The starting design is a nanobody against a TetR family transcriptional regulator from an unclassified Microbacterium. All structures and binding effects here are computed predictions, not laboratory measurements.

Target: MSPDNHSGRHDRASITTTALRLLDDVGLPDLSMRRLATELGVQPSALYWHFANKQALLAAIADRILERVNTSRTRDGDVVAVAHSIRDALLAYRDGAEVVMSSYALGLGADRAHAALTTALTSTATATATATAQVSDRTAVLLQFILGHALLVQQRLHAESYGAAAPSADADPSAAIESTFDLGVRAFLMGLPTE

Starting nanobody: QVQLVESGGGLVQAGDSLRLACAASGISLFFLQIGWFRQAPGKEREYIARISTAGEFPYYADSVKGRYTISRDNAKNTAYLQMNSLKPEDTANYYCAAAYSGSKYATEKDYTYWGQGTQVTVSS

Structure prediction before any mutation:
């Protein structure tokens, strides 16, 4: 990687990784192009060379978050494992679910998650011509469930950390989060056409 | 209920290493950031290290940077603090803590769950 190594310049990938670290440190409301430039020791104009606006930066962050998605089980048709991997990637970083959700809503990201789910859904042993013909819509439904679940989990945990919401009364709140997610994914799979 | 339990403290000589562990039960650390604090006798609690939920972006206070390494093993629901090149000044009760929104700017008030502490004593 010769140009990036000898100049001390920042490439798009390294800027995106620093932005993700900053998101994790300060949260989405406090992430700005100016703050990122300060963190990198550059002028804001250097960032605009790589990213036309903050929305483009957030889309790159969303894609970087979703690089954590484990695609090793997609060709096995293991939709549950792929869904868990996507959910876990969304929850790995502060406000990560919100960043991915808002980029997805604008059509600017989530390609890796969409592709992983699409592959898993079309690779099941029981995939039908009808299910495959509808795979784009079915992928979108499942991805929207995953995004909504992750966003709600992060919002609740964030509210609890402020003291704005009472902690869960469950004996093991983590188990309740997992069982709710598993129920949703399995209910989705049970609703798929078999012929 | 939620518990964090530290272990691995003890008496060592200056220059030695120790590895502290923080085992969680009743909650998955996967959803939380982990911080380490220490409190020397008669002093306020000091925030010394933090690892994010992903394990990717650690923070260290200047007093320990380069000598301590924070890590986590989510499969074992445990966080670790590797402490190398220990000095008598590192003598303190060491606490692990967990929170959703911890940061390098956090104080003890930002952490929701706390361990009971484990004593580390470094003799000259």
């Amino acid at each position: 990687m010769s140009p990036d190594n000898h100049s001390g310049r920042h490439d798009r990938a390294s800027i995106t990784t620093t932005a993700l670290r900053l998101l994790d440190d300060v949260g989405l409301p406090d992430l700005s192009m100016r703050r990122l430039a300060t963190e990198l020791g550059v002028q804001p104009s250097a960032l605009y060379w790589h990213f036309a606006n903050k929305q483009a930066l957030l889309a790159a962050i969303a894609d970087r978050i979703l690089e954590r998605v484990n695609t090793s089980r997609t060709r096995d048709g293991d939709v549950v494992a792929v869904a868990h991997s996507i959910r876990d990637a969304l929850l790995a970083y502060r406000d990560g679910a919100e960043v991915v959700m808002s980029s997805y809503a604008l059509g600017l990201g989530a390609d890796r998650a969409h592709a992983a789910l699409t592959t898993a859904l079309t690779s099941t042993a029981t995939a039908t011509a009808t299910a495959t013909a509808q795979v784009s819509d079915r992928t979108a439904v499942l991805l929207q469930f995953i995004l909504g679940h992750a966003l709600l989990v992060q919002q609740r945990l964030h509210a609890e950390s402020y003291g704005a919401a009472a902690p869960s009364a469950d004996a093991d709140p983590s188990a309740a989060i997992e069982s709710t997610f598993d129920l949703g994914v399995r209910a989705f799979l049970m609703g798929l056409p078999t012929e | 209920q939620v518990q964090l339990v530290e272990s691995g403290g003890g008496l060592v000589q200056a220059g030695d290493s120790l590895r502290l562990a923080c085992a969680a039960s009743g909650i998955s650390l996967f959803f939380l950031q982990i911080g380490w604090f220490r409190q020397a006798p008669g002093k306020e609690r000091e925030y010394i290290a933090r690892i994010s939920t992903a394990g990717e972006f650690p923070y260290y206070a200047d007093s320990v940077k380069g000598r301590y390494t924070i890590s986590r093993d989510n499969a074992k629901n445990t966080a670790y603090l590797q402490m190398n090149s220990l000095k008598p000044e590192d003598t303190a009760n060491y606490y692990c803590a967990a929170a959703y929104s911890g940061s390098k700017y956090a104080t003890e008030k930002d952490y929701t769950y706390w361990g009971q502490g484990t004593q580390v004593t470094v003799s000259s």

Numbering runs sequentially along each chain. The binder's CDR1 sets F31 against target L91, L157, S174 and I177. CDR2 lays F57 across the target helix bearing L20 and R21, while R50 pairs with target D24 and D25. CDR3 rests Y100 near target H158. Below, mutated residues are the binder's and their contact partners are the target's. Each step mutates the current lead, which changes only when beaten.

Problem. F57 rests against L20, R21, D24 and Y93, while S101 grazes R94, H158 and S161. What is the predicted impact of F to Y at position 57 with S to Q at position 101?

Solution. Strongly negative. No reliable pose emerges, so contacts cannot explain the loss, and neither mutation can be singled out.

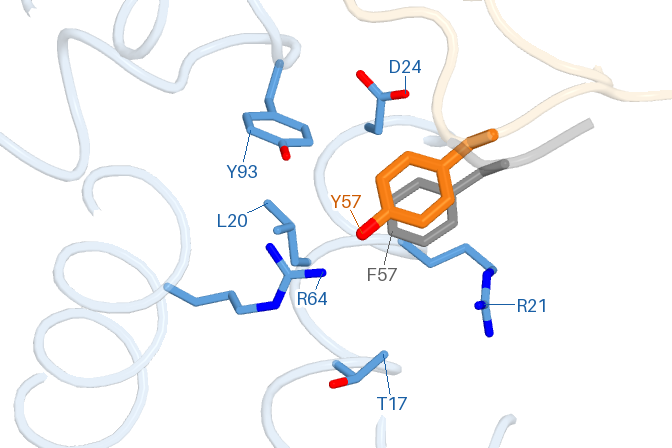
F to Y at position 57 near target L20, R21, D24 and Y93, with the old side chain gray, the new orange and target residues blue. Dashes in these pictures mark polar contacts in a single prediction; the text goes by what most predictions agree on, which may be fewer bonds.

Problem. In what direction, if any, does F to M at position 57, alone at that same patch, move predicted binding?

Solution. Sharply downward, again without a trustworthy pose. Flexible methionine probably cannot replace a flat ring here.

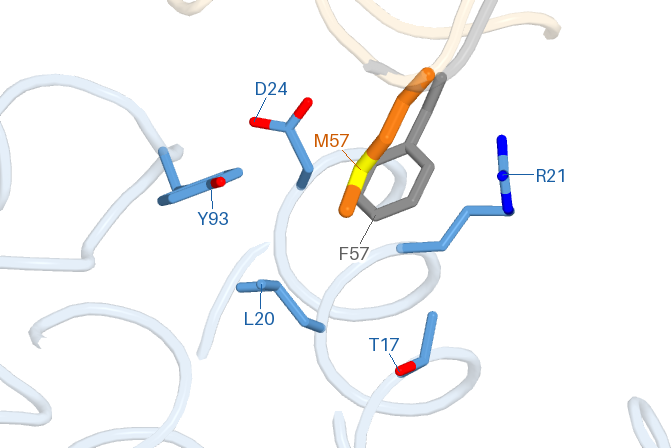
F to M at position 57 near target L20, R21 and Y93.

Problem. S101 grazes R94, H158 and S161, and K104 skims D25 and E39. With S to A at position 101 and K to F at position 104, is the predicted hold firmer?

Solution. No, less firm. A101 only brushes R94, and F104 leans on D25, which binder S103 leaves. Removing a positive charge near acidic residues may be the cost.

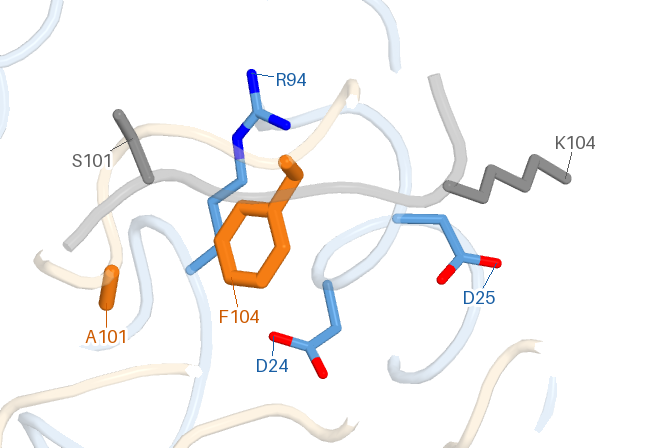
S to A at position 101 and K to F at position 104 near target D24, D25 and R94, with the old binder laid onto the new pose.

Problem. F31 nestles among L91, L157, S174 and I177. How does F to N at position 31 affect predicted binding?

Solution. Negatively. N31 retains only L157. A small polar amide likely leaves this largely hydrophobic pocket underfilled.

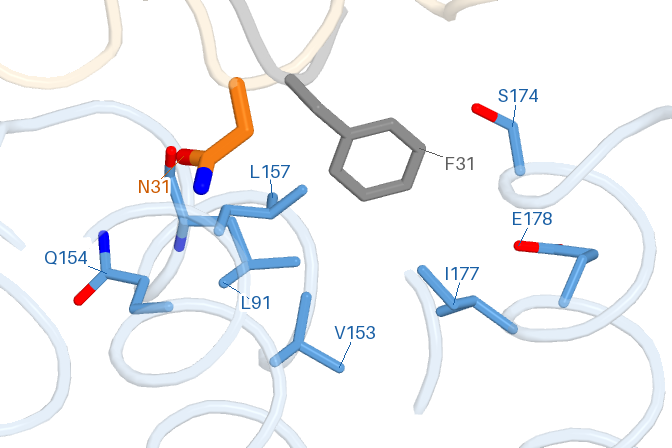
F to N at position 31 near target L91, L157, S174 and I177.

Problem. F30 touches D88 and L91, and Y100 touches L157, H158 and S161. Which way do F to Y at position 30 and Y to R at position 100 move predicted binding?

Solution. Downward. Y30 hydrogen-bonds to D88 and R100 forms a salt bridge with E160, but the pose shifts and binder F57 loses D24 and Y93. The new polar links apparently cannot repay the lost packing.

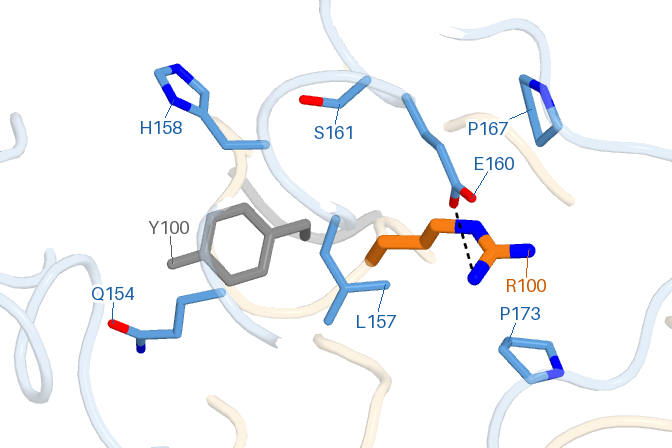
Y to R at position 100 near target L157, H158, E160 and S161.

Problem. F30 lies against D88 and L91, while L32 has no lasting contact. Do F to S at position 30 and L to Y at position 32 give a firmer predicted hold?

Solution. Yes, firmer, and this becomes the current lead. S30 makes no stable contact, but Y32 reaches L157 and binder I27 meets P173. Aromatic cover for the leucine may help, though the mutations are not tested separately.

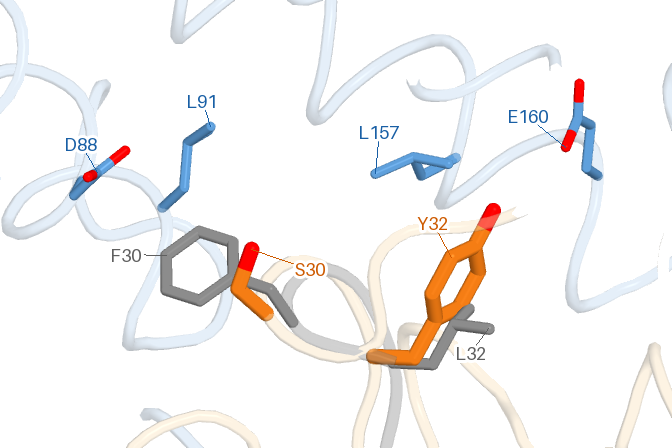
F to S at position 30 and L to Y at position 32 near target D88, L91 and L157.

Problem. The backbone of S28 hydrogen-bonds to S174, and F57 covers L20, R21, D24 and Y93. What is the predicted impact of S to Y at position 28 with F to Y at position 57?

Solution. Negligible. Y28 keeps the bond and adds packing with S174 and E178, while Y57 keeps the same partners. Tyrosine thus seems tolerable at 57, casting suspicion on Q101 in the first step, although the background differs.

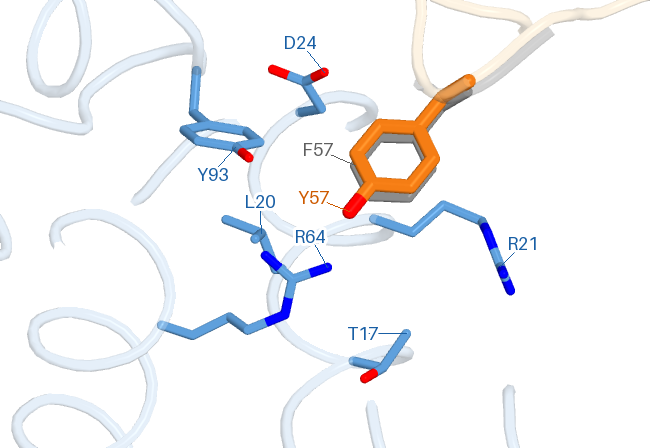
F to Y at position 57 near target L20, R21, D24 and Y93.

Problem. G26 skims A171, D172 and P173. Where does G to Y at position 26 send predicted binding?

Solution. Upward, giving a new current lead. Y26 itself still only skims those residues. Elsewhere, binder Q33, Y100 and S103 gain hydrogen bonds to D24, D95 and D25 respectively, while binder I27 loses P173 and R50 loses its D24 salt bridge. Any benefit may be indirect.

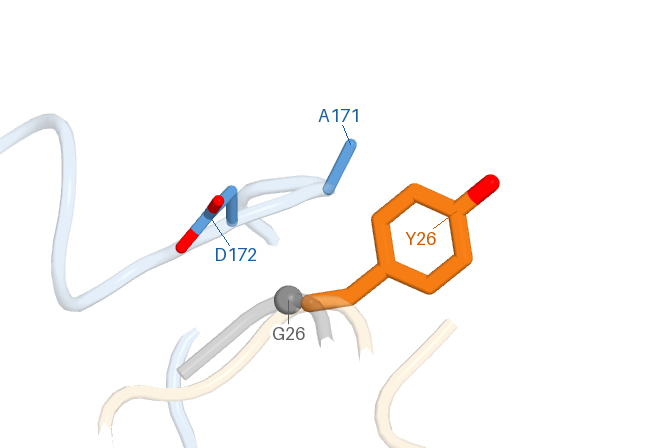
G to Y at position 26 near target A171 and D172.

Problem. E56 forms a salt bridge with R64 and hydrogen-bonds to Y93, while Y105 covers D25 and V26. With E to D at position 56 and Y to K at position 105, is the predicted grip tighter?

Solution. No, looser. D56 keeps Y93 but loses R64, probably being too short, and K105 finds no steady partner. Either loss could matter.

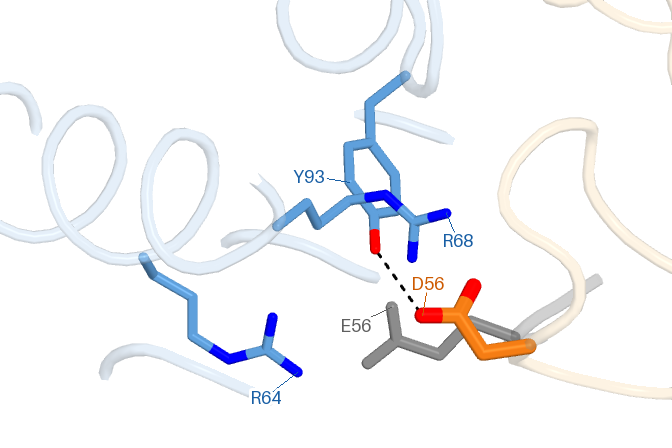
E to D at position 56 near target R64, R68 and Y93.

Problem. F57 still spans L20, R21, D24 and Y93. How does F to E at position 57 affect predicted binding?

Solution. Very negatively. E57 forms a salt bridge with R21 but abandons the other partners, and binder E56 trades R64 for R68. A charge pair seems a poor substitute for the ring's broad packing.

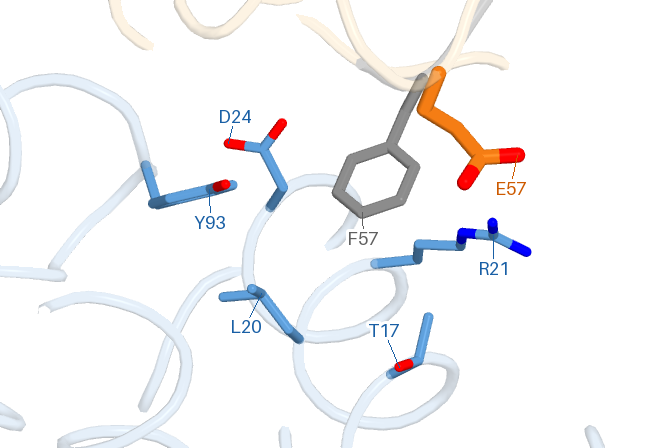
F to E at position 57 near target L20, R21, D24 and Y93.

Problem. F31 occupies its pocket by L91 and I177, and S101 now hydrogen-bonds to S161. Which way do F to N at position 31 and S to E at position 101 move predicted binding?

Solution. Downward. E101 gains a salt bridge with R94 and a hydrogen bond to H158, but N31 again keeps only L157. Since N31 hurts alone, it is the likelier cause.

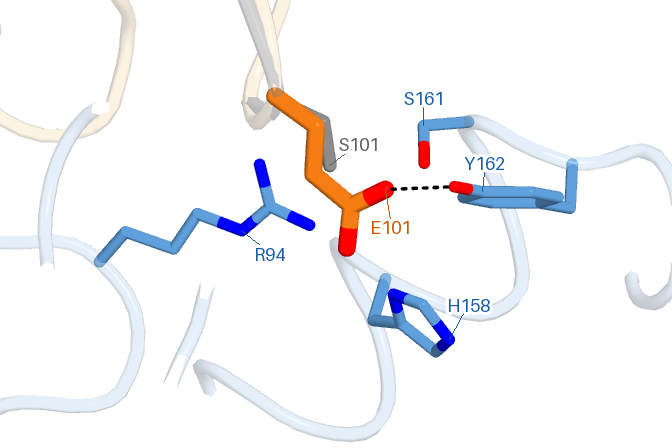
S to E at position 101 near target R94, H158 and S161.

Problem. S101 bonds to S161, and G102 brushes D24. Do S to G at position 101 and G to H at position 102 strengthen the predicted hold?

Solution. No, they weaken it. The G101 backbone bonds to R94 and H102 meets Y162, but binder Y100 loses its R94 packing and its bond to the D95 backbone. Moving the glycine may reshape the loop.

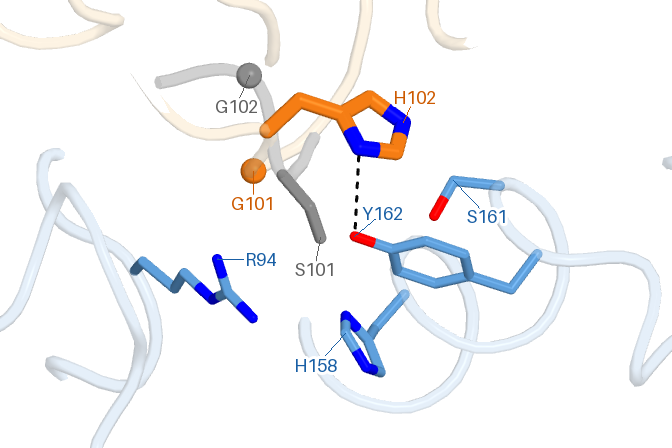
S to G at position 101 and G to H at position 102 near target R94, S161 and Y162.

Problem. A54 sits against A92 and Y93, sharing a backbone hydrogen bond with A92, and S101 bonds to S161. What is the predicted impact of A to S at position 54 with S to A at position 101?

Solution. Positive, so this becomes the current lead. S54 preserves those contacts, while A101 merely grazes R94 and S161. Binder E56 adds an R68 salt bridge and Y93 packing, and F57 reaches T17. CDR2 may seat better, but neither mutation earns sole credit.

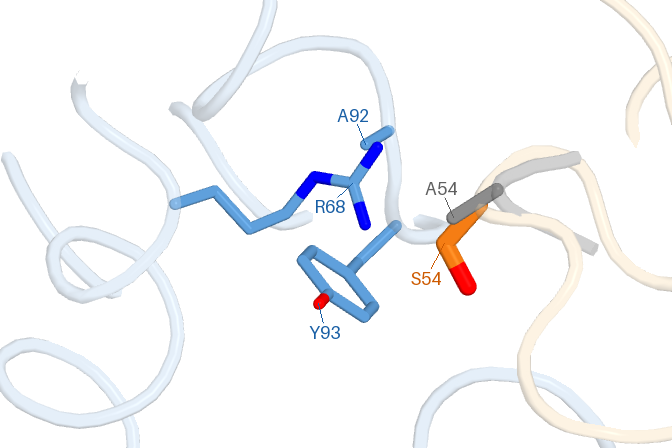
A to S at position 54 near target R68, A92 and Y93.

Problem. Y26 now rests on D172, and T53 on A92. In what direction do Y to G at position 26 and T to I at position 53 move predicted binding?

Solution. It stays about level. G26 brushes D172 and P173, and I53 keeps A92. Tyrosine at 26 may be dispensable here, unless isoleucine compensates.

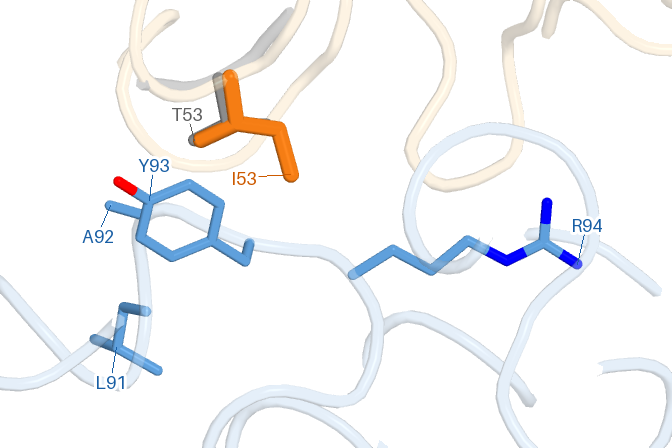
T to I at position 53 near target A92 and Y93.

Problem. Y100 lies among R94, Q154, L157 and H158 and hydrogen-bonds to D95, while Y105 covers D25 and V26. With Y to T at position 100 and Y to V at position 105, is the predicted hold firmer?

Solution. No, less firm. T100 retains only L157, and V105 has no lasting contact. These shorter side chains probably lack the reach, though their separate costs are unknown.

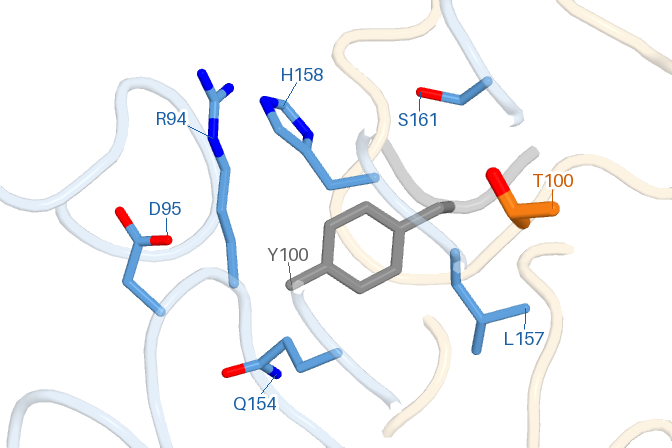
Y to T at position 100 near target R94, D95, L157 and H158.

Problem. T53 touches A92. What is the predicted impact of T to I at position 53 alone?

Solution. Negligible. I53 keeps A92, while binder V2 loses P173 and F57 loses D24. Isoleucine is therefore unlikely to have masked a cost of removing Y26.

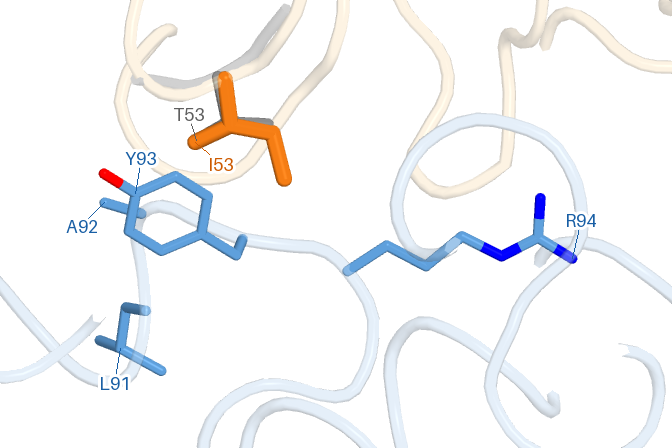
T to I at position 53 near target L91, A92 and Y93.

Problem. K109 has no persistent partner. Where does K to S at position 109 send predicted binding?

Solution. It stays put. S109 also makes no lasting contact, so this position probably lies outside the interface.

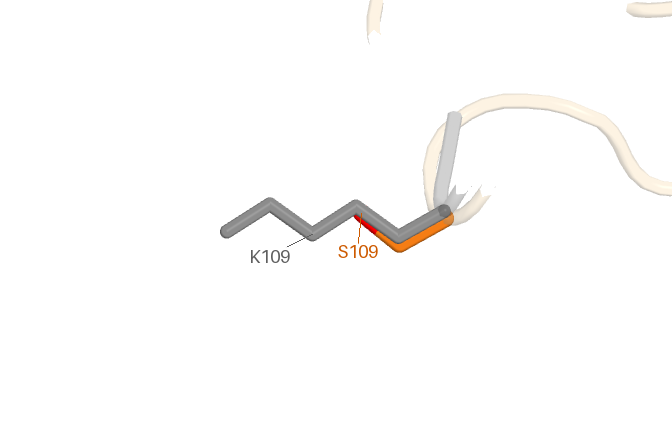
K to S at position 109, with no target residue close enough to draw.

The best design carries Y26, S30, Y32, S54 and A101. Its interface is confidently modelled, and its predicted binding is far better than the start's.

Final nanobody: QVQLVESGGGLVQAGDSLRLACAASYISLSFYQIGWFRQAPGKEREYIARISTSGEFPYYADSVKGRYTISRDNAKNTAYLQMNSLKPEDTANYYCAAAYAGSKYATEKDYTYWGQGTQVTVSS

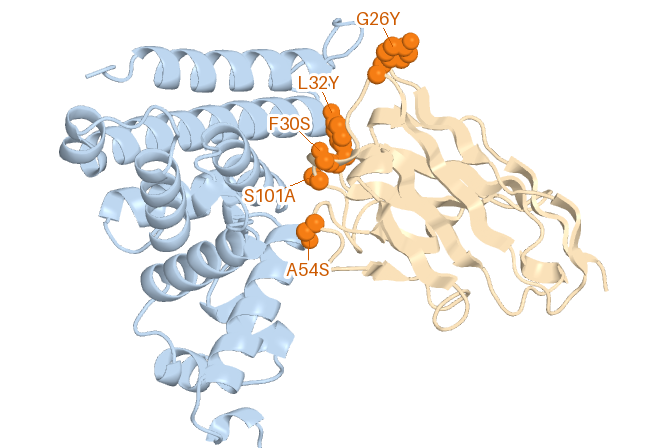
The final complex, with the target pale blue, the binder pale orange and side chains that differ from the start as orange spheres.

For this target, the predictions favor aromatic anchors: binder F31 in the pocket of target L91, L157 and I177, and binder F57, or possibly tyrosine, across target L20, R21 and Y93. Paired mutations also support tyrosines at binder positions 32 (against L157), 100 (beside R94 and D95) and 105 (over D25 and V26). Around these, they favor binder E56 reaching target R64 and R68, binder K104 near target D25 and E39, and small residues at binder positions 54 and 101. Binder positions 26, 53 and 109 appear more forgiving. Above all, the predictions argue against trading a well-seated ring for a smaller, flexible or charged side chain, even when a new salt bridge results.